Client: How can an antibody grip a site made largely of loops, where aromatic and small nonpolar side chains lie among histidines, charged groups and exposed backbone? The target is nitrile hydratase subunit beta from Lentzea tibetensis.

Target sequence: MFQVGDRVRTSAAAVPHHTRLPAYARGCAGTVVGVEGRWPLADARAQGAVVVQPVYTVRFSASELFGAGSHSVTLSMWEEYLT

Starting antibody Fv: VH: QVQLVQSGAEVKKPGSSVKVSCKASGGSFYEHFISWVRQAPGQGLEWMGWIFLEEDVANYAQKFQGRVIITADESSNTAYMELNSLKSEDTAVYYCAKLDDDDDDDEFPDYGYYLSIWGQGTMVTVSS VL: DIVLTQTPLSLPVSLGDQASISCRSSQSLDDSYGITELHWYLQKPGQSPKLLIYKVSNRESGVPDRFSGSGSGTDFTLKISRVEAEDLGVYFCSQTGRHFRTTFGAGTKLELK

Computed backbone of the complex, before any changes:
């Protein structure tokens, strides 16, 4: 369970199935800036299951995601994607 | 399926610039990385960089940093590669290519790490 | 950036031969789950490169099963069990790293003896 202001890191693992963790956001450090509530995990639904998790708004620098750019990017992150 | 169509061949003088276009049809560039790769005559492939239009960000190979500018225009669904200060060794075929293989075929797209669709190439000749 | 070294640079064959092409990387391409972003492209004369094999061993749609990829770490191989005329051209290995930065091997020209 995370709160606003927490520093987090996304999973670096490649997955063999559909996921809502964009490839460019794997293994990236960011900051929790919001809590979006609890939503079904798309990964589990693709596997035929219903799993509900907290979803966070996480801010990343563009340089962290892309190796370039000076702006920030916010992404919705299921708790399972974060450490 | 997406097709990438590039602008025609160009002949340039050393010290000038070239701007090659790459227009997508059958799909949008917006959510995709578009890479530029060149091939000098009889030689291998060199990655030059990519653009990700959704975030208006480009990343360049170190060899080309400072000489290449990769841009895109969402309204025309066209990517551009501009190479400045041309030298004879820049004579090559320039390709655009789509980096991932997913074009939104379901609710949960899978971003790929490989060049799935390539343009036809644009020959750029730099001669004095 | 990662350097990919292909051998041989030229591979003369007769039709029906088995062919084997090596790609070696300057550093390991393995990840924590064993999924490796090492890919193979075929460029036929006068054409753009086309994806042949992705993630070491997965054939792209329409690629015959006589093509197989294998390897891990720094050493990767593309094999053609029975060369046909349509297989002639230049084969490139490629890797994609962090921030989608891409490098290519120098290529292996598969040609008739």
């Amino acid at each position: 369970m995370f709160q606003v202001g927490d520093r987090v890191r996304t999973s670096a693992a490649a997955v063999p199935h559909h996921t809502r963790l964009p490839a460019y956001a794997r293994g990236c450090a960011g900051t929790v800036v919001g809590v979006e509530g609890r939503w079904p995990l798309a990964d589990a639904r693709a596997q035929g299951a219903v799993v509900v998790q907290p979803v966070y708004t996480v801010r990343f620098s563009a340089s962290e995601l892309f190796g370039a750019g000076s702006h920030s990017v916010t992404l919705s992150m299921w708790e399972e994607y974060l450490t | 399926q997406v097709q990438l169509v590039q602008s025609g061949a160009e002949v340039k003088k050393p010290g000038s610039s070239v701007k090659v276009s790459c227009k997508a049809s059958g799909g949008s560039f917006y959510e995709h990385f578009i890479s530029w790769v060149r091939q000098a005559p009889g030689q291998g492939l060199e990655w030059m960089g990519w653009i990700f239009l959704e975030e208006d960000v480009a990343n360049y190979a170190q060899k080309f940093q400072g000489r290449v500018i990769i841009t895109a225009d969402e309204s025309s669904n066209t990517a551009y590669m501009e190479l400045n200060s041309l030298k004879s060794e820049d004579t090559a075929v320039y390709y655009c290519a789509k980096l991932d293989d997913d074009d939104d075929d379901d609710e949960f797209p899978d971003y790929g790490y490989y060049l799935s669709i390539w343009g036809q190439g644009t020959m750029v000749t730099v001669s004095s | 950036d990662i350097v990919l070294t292909q051998t041989p640079l030229s591979l003369p064959v007769s039709l029906g031969d088995q062919a084997s092409i090596s790609c070696r990387s300057s550093q390991s391409l393995d990840d924590s789950y064993g999924i490796t972003e090492l890919h193979w492209y075929l460029q036929k004369p006068g054409q753009s490169p086309k994806l042949l094999i992705y993630k070491v061993s997965n054939r792209e749609s329409g690629v015959p099963d006589r093509f197989s990829g294998s390897g891990s770490g720094t050493d990767f191989t593309l094999k053609i069990s029975r060369v046909e005329a349509e297989d002639l051209g230049v084969y490139f290995c490629s890797q994609t790293g962090r921030h989608f930065r891409t490098t290519f091997g120098a290529g292996t020209k598969l040609e008739l003896k």

Consultant: It has to cover nonpolar surface without leaving buried polar groups unpaired. Every structure and binding outcome here comes from a model, and none is measured. Binder residues carry the label VH or VL, and numbering runs sequentially along each chain rather than by an antibody scheme. The parent sequence is the best design so far.

Client: For the variant with VH F33E/A58K and VL D31Y, which way does binding move?

Consultant: Sharply downward, by prediction. VH Phe33 in CDR-H1 originally rests against target Tyr24 and Phe66, VH Ala58 grazes target Ala68, and VL Asp31 has no stable partner. The variant cannot be placed reliably. A charge against those rings is plausibly costly, but the replacements are not separated.

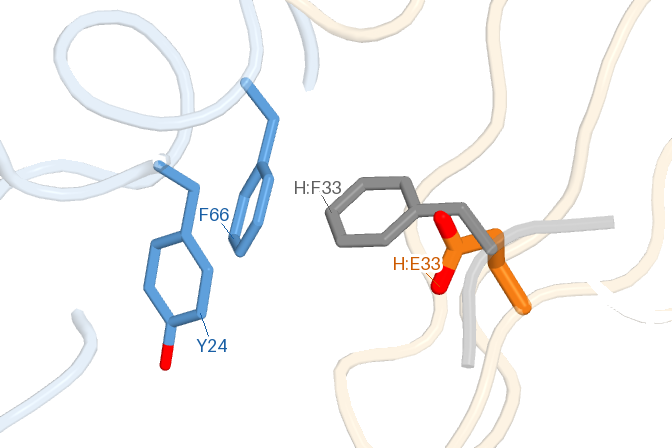
VH F33E beside target Tyr24 and Phe66, with the old side chain gray, the new one orange and target residues blue. Only one of the repeated predictions is pictured each time, with dashes for its possible hydrogen bonds; the text goes by what most predictions agree on, which may be fewer bonds.

Client: Any binding benefit from VH F33M/N59A/Y113H?

Consultant: None, it is a predicted liability. VH Met33 only brushes target Phe66, VH Ala59 cannot make asparagine's hydrogen bond to that residue's backbone, and VH His113 scarcely reaches target Ala23, where tyrosine packs. VH Glu55 also loses a hydrogen bond to target His71. These losses probably add up.

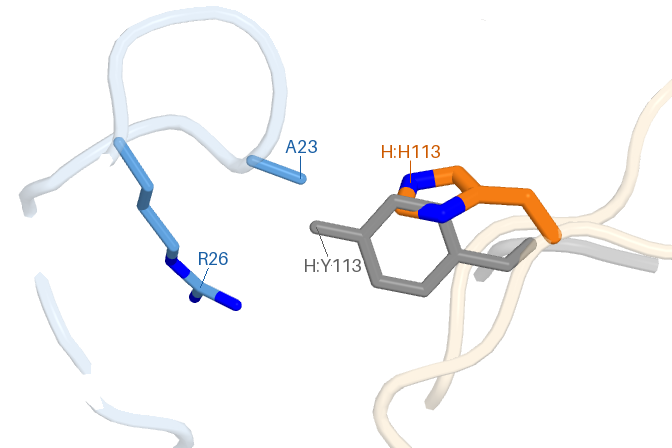
VH Y113H with target Ala23 and Arg26.

Client: Is binding better after VH D103Y, or not?

Consultant: Not better; the prediction is about unchanged. This CDR-H3 aspartate has no lasting contact, whereas tyrosine packs against target His18 and hydrogen-bonds to it. The new contacts bring no evident gain, so the parent sequence stays.

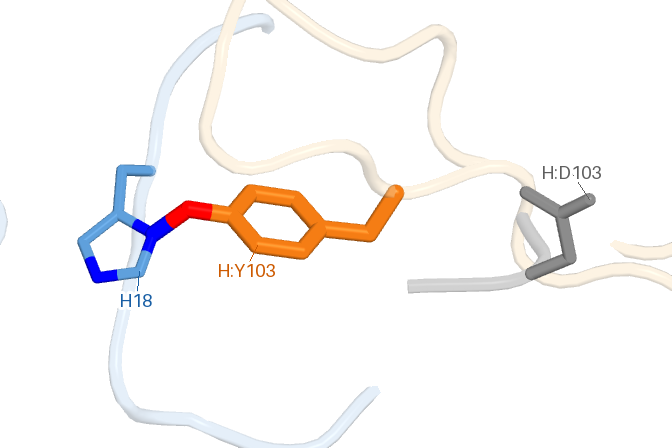
VH D103Y with target His18, the old binder overlaid on the new pose.

Client: Does VH F33Y with VL Y33F/I35R cost us anything?

Consultant: Yes, modelled binding weakens. VH Tyr33 only skims target Tyr24 and Phe66, and VH Glu55 leaves target Val73. In CDR-L1, previously unengaged positions reach the target: VL Phe33 meets its Ala12 and Gly27, and VL Arg35 grazes its Ala12. VH Phe108 also gains target Pro16. These additions apparently cannot offset looser aromatic packing.

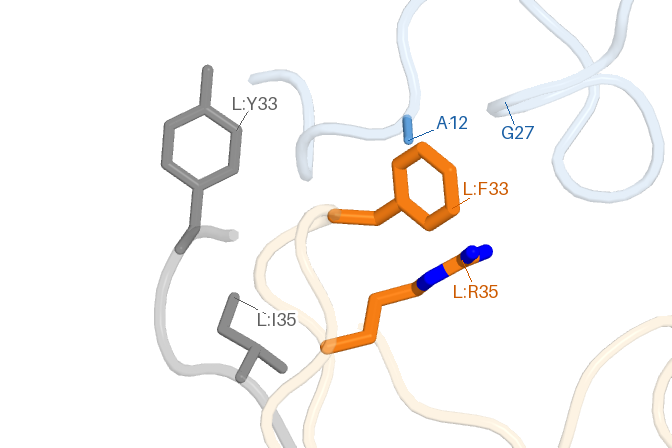
VL Y33F/I35R with target Ala12 and Gly27, the old binder overlaid on the new pose.

Client: In which direction does VL Y33L/R98H/F100G take binding?

Consultant: Steeply downward in the model, with no dependable pose. VL Tyr33 has no regular contact to lose, but in CDR-L3, VL Arg98 forms a salt bridge with target Glu64 and VL Phe100 lies against target Tyr24. Glycine removes that ring and may loosen the loop, though its share of the loss is unknown.

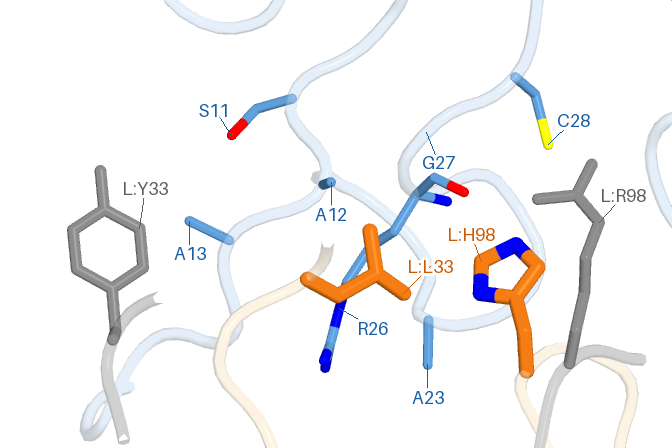
VL Y33L/R98H laid onto the parent's pose, near target Ala12, Ala23 and Arg26.

Client: Is there any benefit from VH F108D?

Consultant: No benefit and no harm is predicted. Neither residue holds a steady contact from this CDR-H3 position. VH Tyr111 gains a backbone hydrogen bond to target Arg26, but the replacement is not kept.

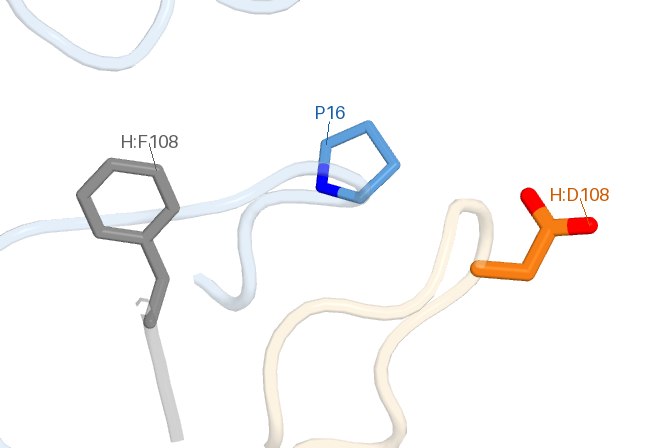
VH F108D near target Pro16, the old binder overlaid on the new pose.

Client: After VH V57S, is binding better or not?

Consultant: No, it is predicted to be far worse. VH Val57 in CDR-H2 nestles against target Phe66 and Ala68, and with serine no trustworthy pose emerges. As this replacement stands alone, it suggests that valine's branched hydrocarbon supplies packing that a smaller, polar side chain cannot.

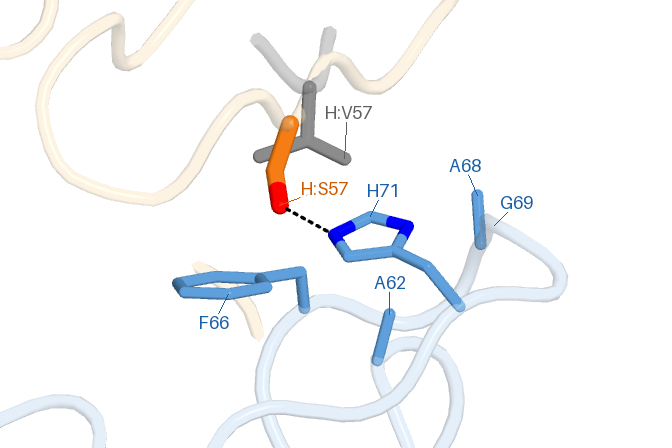
VH V57S with target Phe66, Ala68 and their neighbours.

Client: Do we lose anything with VH N59S and VL Y33L/F100W?

Consultant: Yes, computed binding falls. VH Ser59 loses the hydrogen bond to the target Phe66 backbone and just brushes target Ala68. VL Trp100 still covers target Tyr24, and VL Leu33 picks up target Ala12. However, the pose shifts, costing VH Glu55 a hydrogen bond to target His71 and VH Tyr113 its contact with target Ala23. The shorter serine or the bulkier tryptophan could contribute.

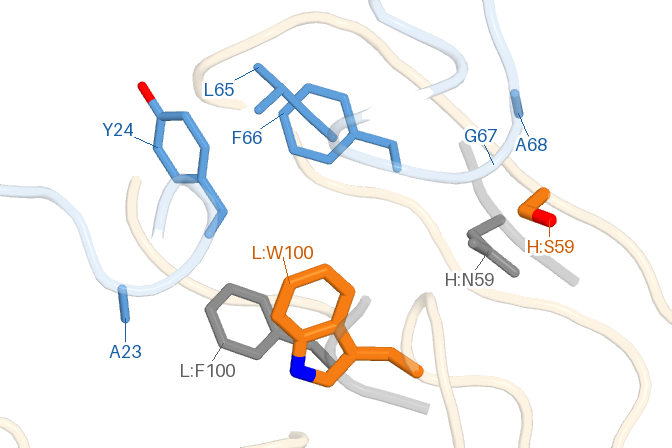
VL F100W and VH N59S with target Tyr24, Phe66 and Ala68.

Client: Which way does binding go for VH F33T/F52L/D110G?

Consultant: Far downward, the model says. Both original phenylalanines touch target Tyr24 and Phe66. VH Thr33 holds neither, VH Leu52 keeps only Phe66, and VH Glu55 slips off target Val73. VH position 110 is unengaged either way. Uncovering the target's rings is a likely explanation.

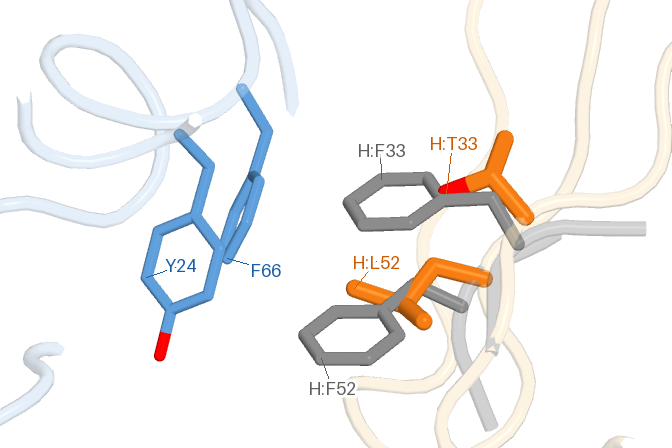
VH F33T/F52L with target Tyr24 and Phe66.

Client: Any binding benefit from VH E55H?

Consultant: Yes, a predicted benefit, and this becomes the parent sequence. In CDR-H2, histidine keeps glutamate's packing against target Phe66 and Val73 and its backbone hydrogen bond to target His71. It gives up the other His71 bond, but now packs against target Tyr24 and hydrogen-bonds to it. A polar ring seems to suit this aromatic patch better than a carboxylate. Elsewhere, VH Asn59 gains target Ala68, while target Glu64 loses its salt bridge with VL Arg98 and its backbone bond with VL His99.

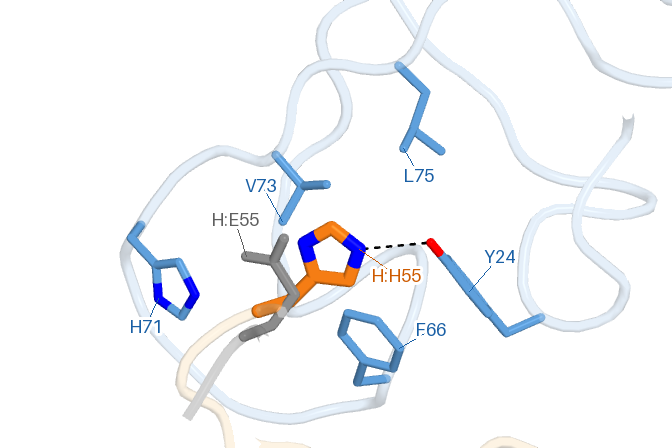
VH E55H with target Tyr24, Phe66, His71 and Val73.

Client: Is binding better with VL Y33V, or not?

Consultant: Not better; it is expected to stay level. In the new parent sequence, VL Tyr33 lies against target Ala12 and Ala13. Valine does too, so these small side chains apparently need no aromatic partner. Tyrosine stays.

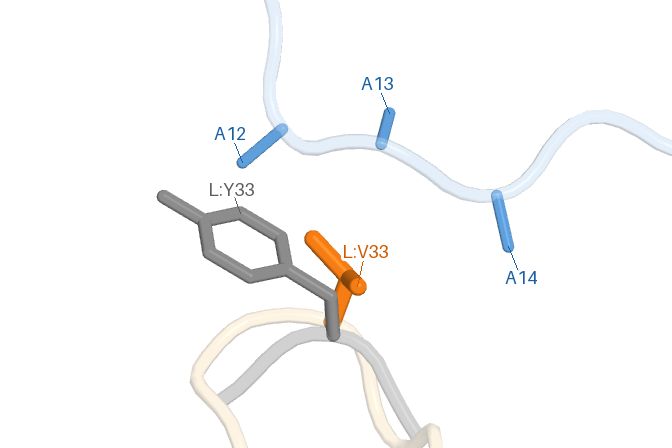
VL Y33V with target Ala12, Ala13 and Ala14.

Client: Is there a cost to VH F52L/Y111I with VL Y33V?

Consultant: No cost; predicted binding holds, though the pose moves. VH Leu52 retains target Tyr24 and Phe66, so leucine can serve in this setting. VH Ile111 trades target Val15 and Arg26 for Tyr24, and VL Val33 slides to target Ala13 and Ala14. VL Phe100 gains target Ala23, while VH Tyr113 loses its hydrogen bond to the target Tyr24 backbone. The exchanges seem to balance, and none is kept.

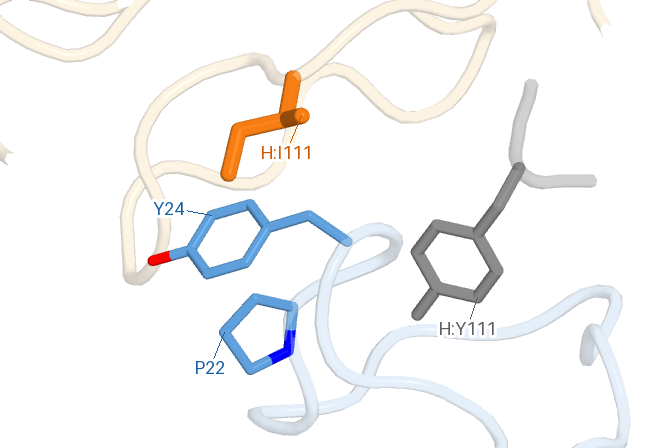
VH Y111I with target Pro22 and Tyr24, the old binder overlaid on the new pose.

Client: For VH Y113F, what is the direction of any change?

Consultant: No clear change is predicted. Phenylalanine still meets target Ala23 but lacks the hydroxyl for bonding to the target Tyr24 backbone, while VL His99 regains its bond to the target Glu64 backbone. The hydroxyl looks dispensable, and the parent sequence stands.

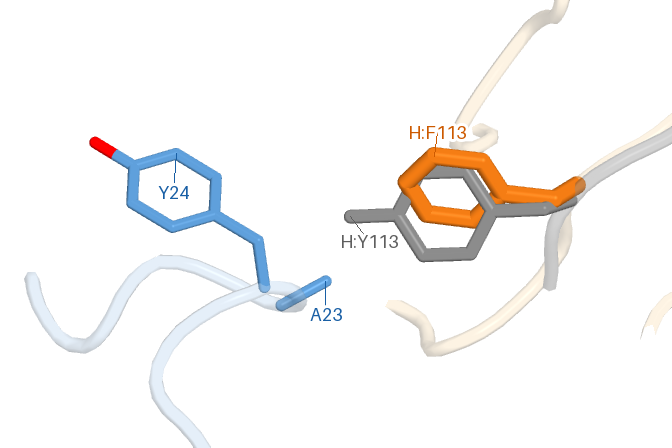
VH Y113F with target Ala23 and Tyr24.

Client: Does VH D104V bring any benefit?

Consultant: Neither benefit nor harm, as modelled. Neither side chain settles against the target from this CDR-H3 position, and VH Tyr111 loses target Arg26 without evident penalty. The variant is not adopted.

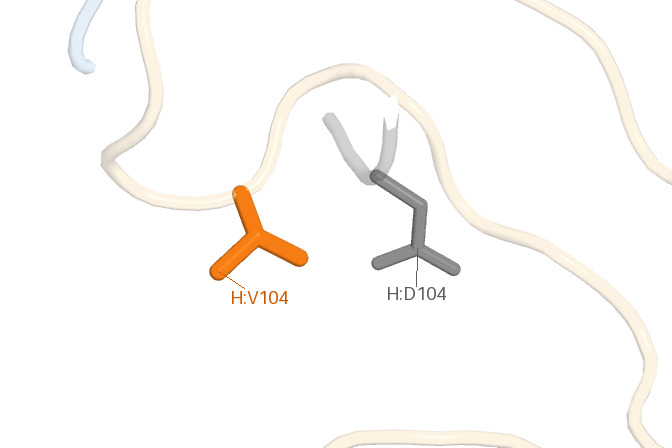
VH D104V, the old binder overlaid on the new pose, with no target residue close enough to draw.

Client: Is binding better after VH F108M?

Consultant: No, it is essentially unchanged in the prediction. VH Phe108 leans on target Pro16 in this parent sequence, and methionine hardly reaches it, suggesting that the contact matters little. Phenylalanine stays.

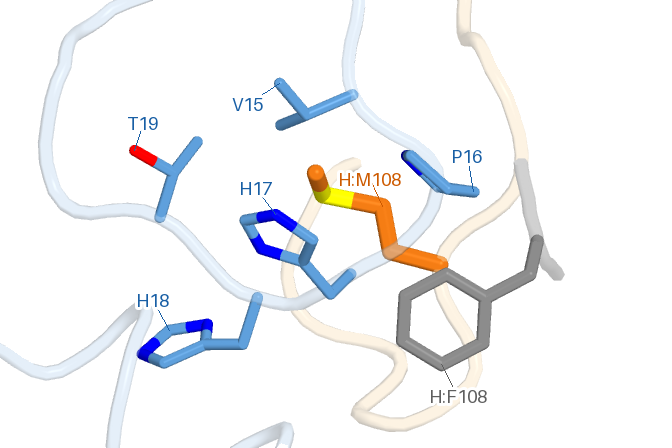
VH F108M with target Val15 through Thr19.

Client: Does VL Y33H cost us any binding?

Consultant: No, it is expected to hold. Histidine keeps target Ala12 and lets go of Ala13, again suggesting a tolerant position. The parent sequence is unchanged.

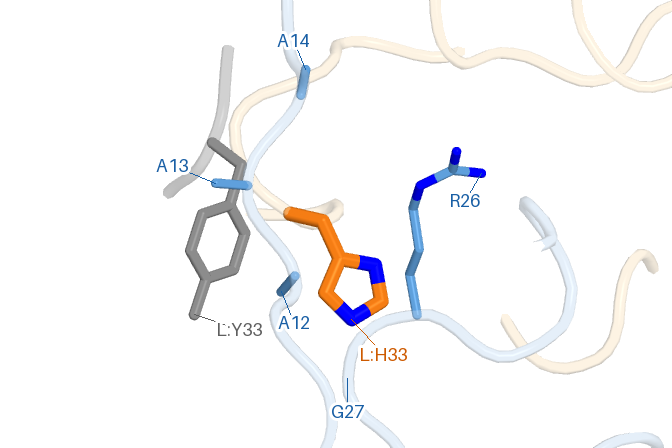
VL Y33H with target Ala12, Ala13 and their neighbours.

Client: Which way does VH F52W/Y113F with VL Y33N move binding?

Consultant: Strongly downward by prediction, leaving no credible pose. In the parent, VH Phe52 sits against target Tyr24 and Phe66, VH Tyr113 against target Ala23, and VL Tyr33 against target Ala12 and Ala13. VH Y113F alone is neutral, and VL position 33 accepts other residues, so crowding by tryptophan is a reasonable but unproven explanation.

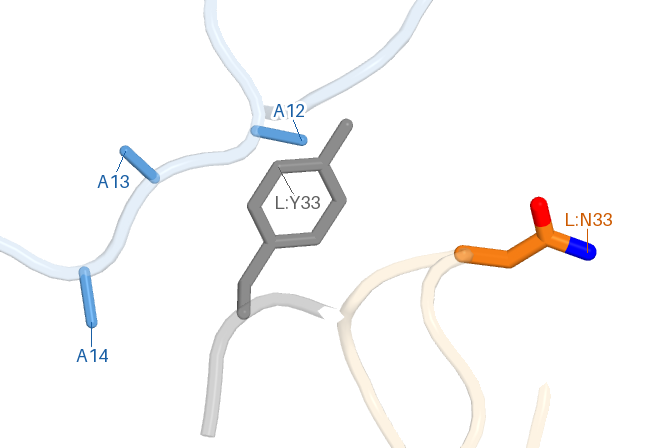
VL Y33N laid onto the parent's pose, with target Ala12, Ala13 and Ala14.

Client: Any benefit from VH D104V/Y113F with VL H99F?

Consultant: Yes, a predicted benefit, and all three enter the parent sequence. VL Phe99 keeps histidine's contacts with target Phe66 and Gly67 and adds Leu65. VH Phe113 packs against target Tyr24 as well as Ala23, VH Val104 now grazes target His18, and VH Asn59 loses target Ala68. Broader nonpolar packing may explain the gain. Each VH replacement is neutral alone, but VL H99F never appears alone, so the credit belongs to the combination.

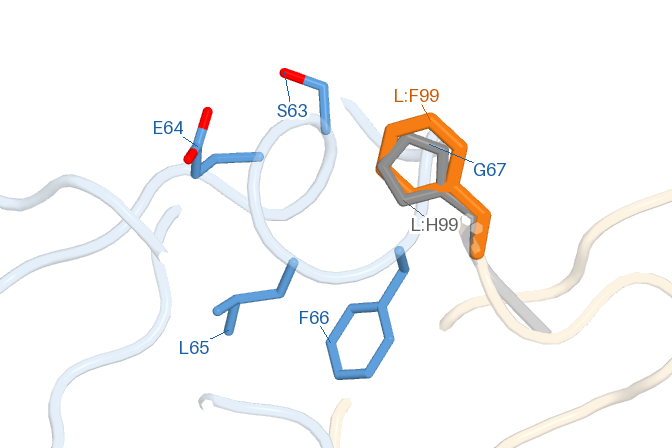
VL H99F with target Leu65, Phe66 and Gly67.

Client: Which design is best overall?

Consultant: The one carrying VH E55H/D104V/Y113F and VL H99F. It is predicted to bind far better than the start, with a confidently modelled interface.

Final sequence: VH: QVQLVQSGAEVKKPGSSVKVSCKASGGSFYEHFISWVRQAPGQGLEWMGWIFLEHDVANYAQKFQGRVIITADESSNTAYMELNSLKSEDTAVYYCAKLDDDDVDDEFPDYGFYLSIWGQGTMVTVSS VL: DIVLTQTPLSLPVSLGDQASISCRSSQSLDDSYGITELHWYLQKPGQSPKLLIYKVSNRESGVPDRFSGSGSGTDFTLKISRVEAEDLGVYFCSQTGRFFRTTFGAGTKLELK

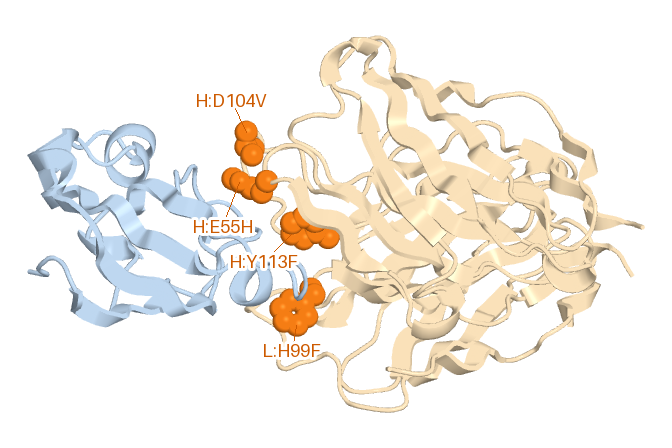
The final complex, with the target pale blue, the binder pale orange and side chains that differ from the start as orange spheres.

Client: What does this target want from a binder?

Consultant: The predictions favor a close, largely aromatic enclosure of target Tyr24 and Phe66. That means phenylalanine at VH 33, phenylalanine or sometimes leucine at VH 52, a hydrogen-bonding ring such as histidine at VH 55, and a compact hydrophobe such as valine at VH 57. VH Trp50, VH Phe113, VL Phe99 and VL Phe100 complete the enclosure, while VH Asn59 bonds to the target backbone. VL 33 and VH 103, 104 and 108 are more forgiving.

The predictions argue most directly against a small polar residue at VH 57. With less certainty, because those replacements come in groups, they also discourage replacing VH Phe33 or VL Phe100, shortening VH Asn59, and enlarging VH Phe52 to tryptophan.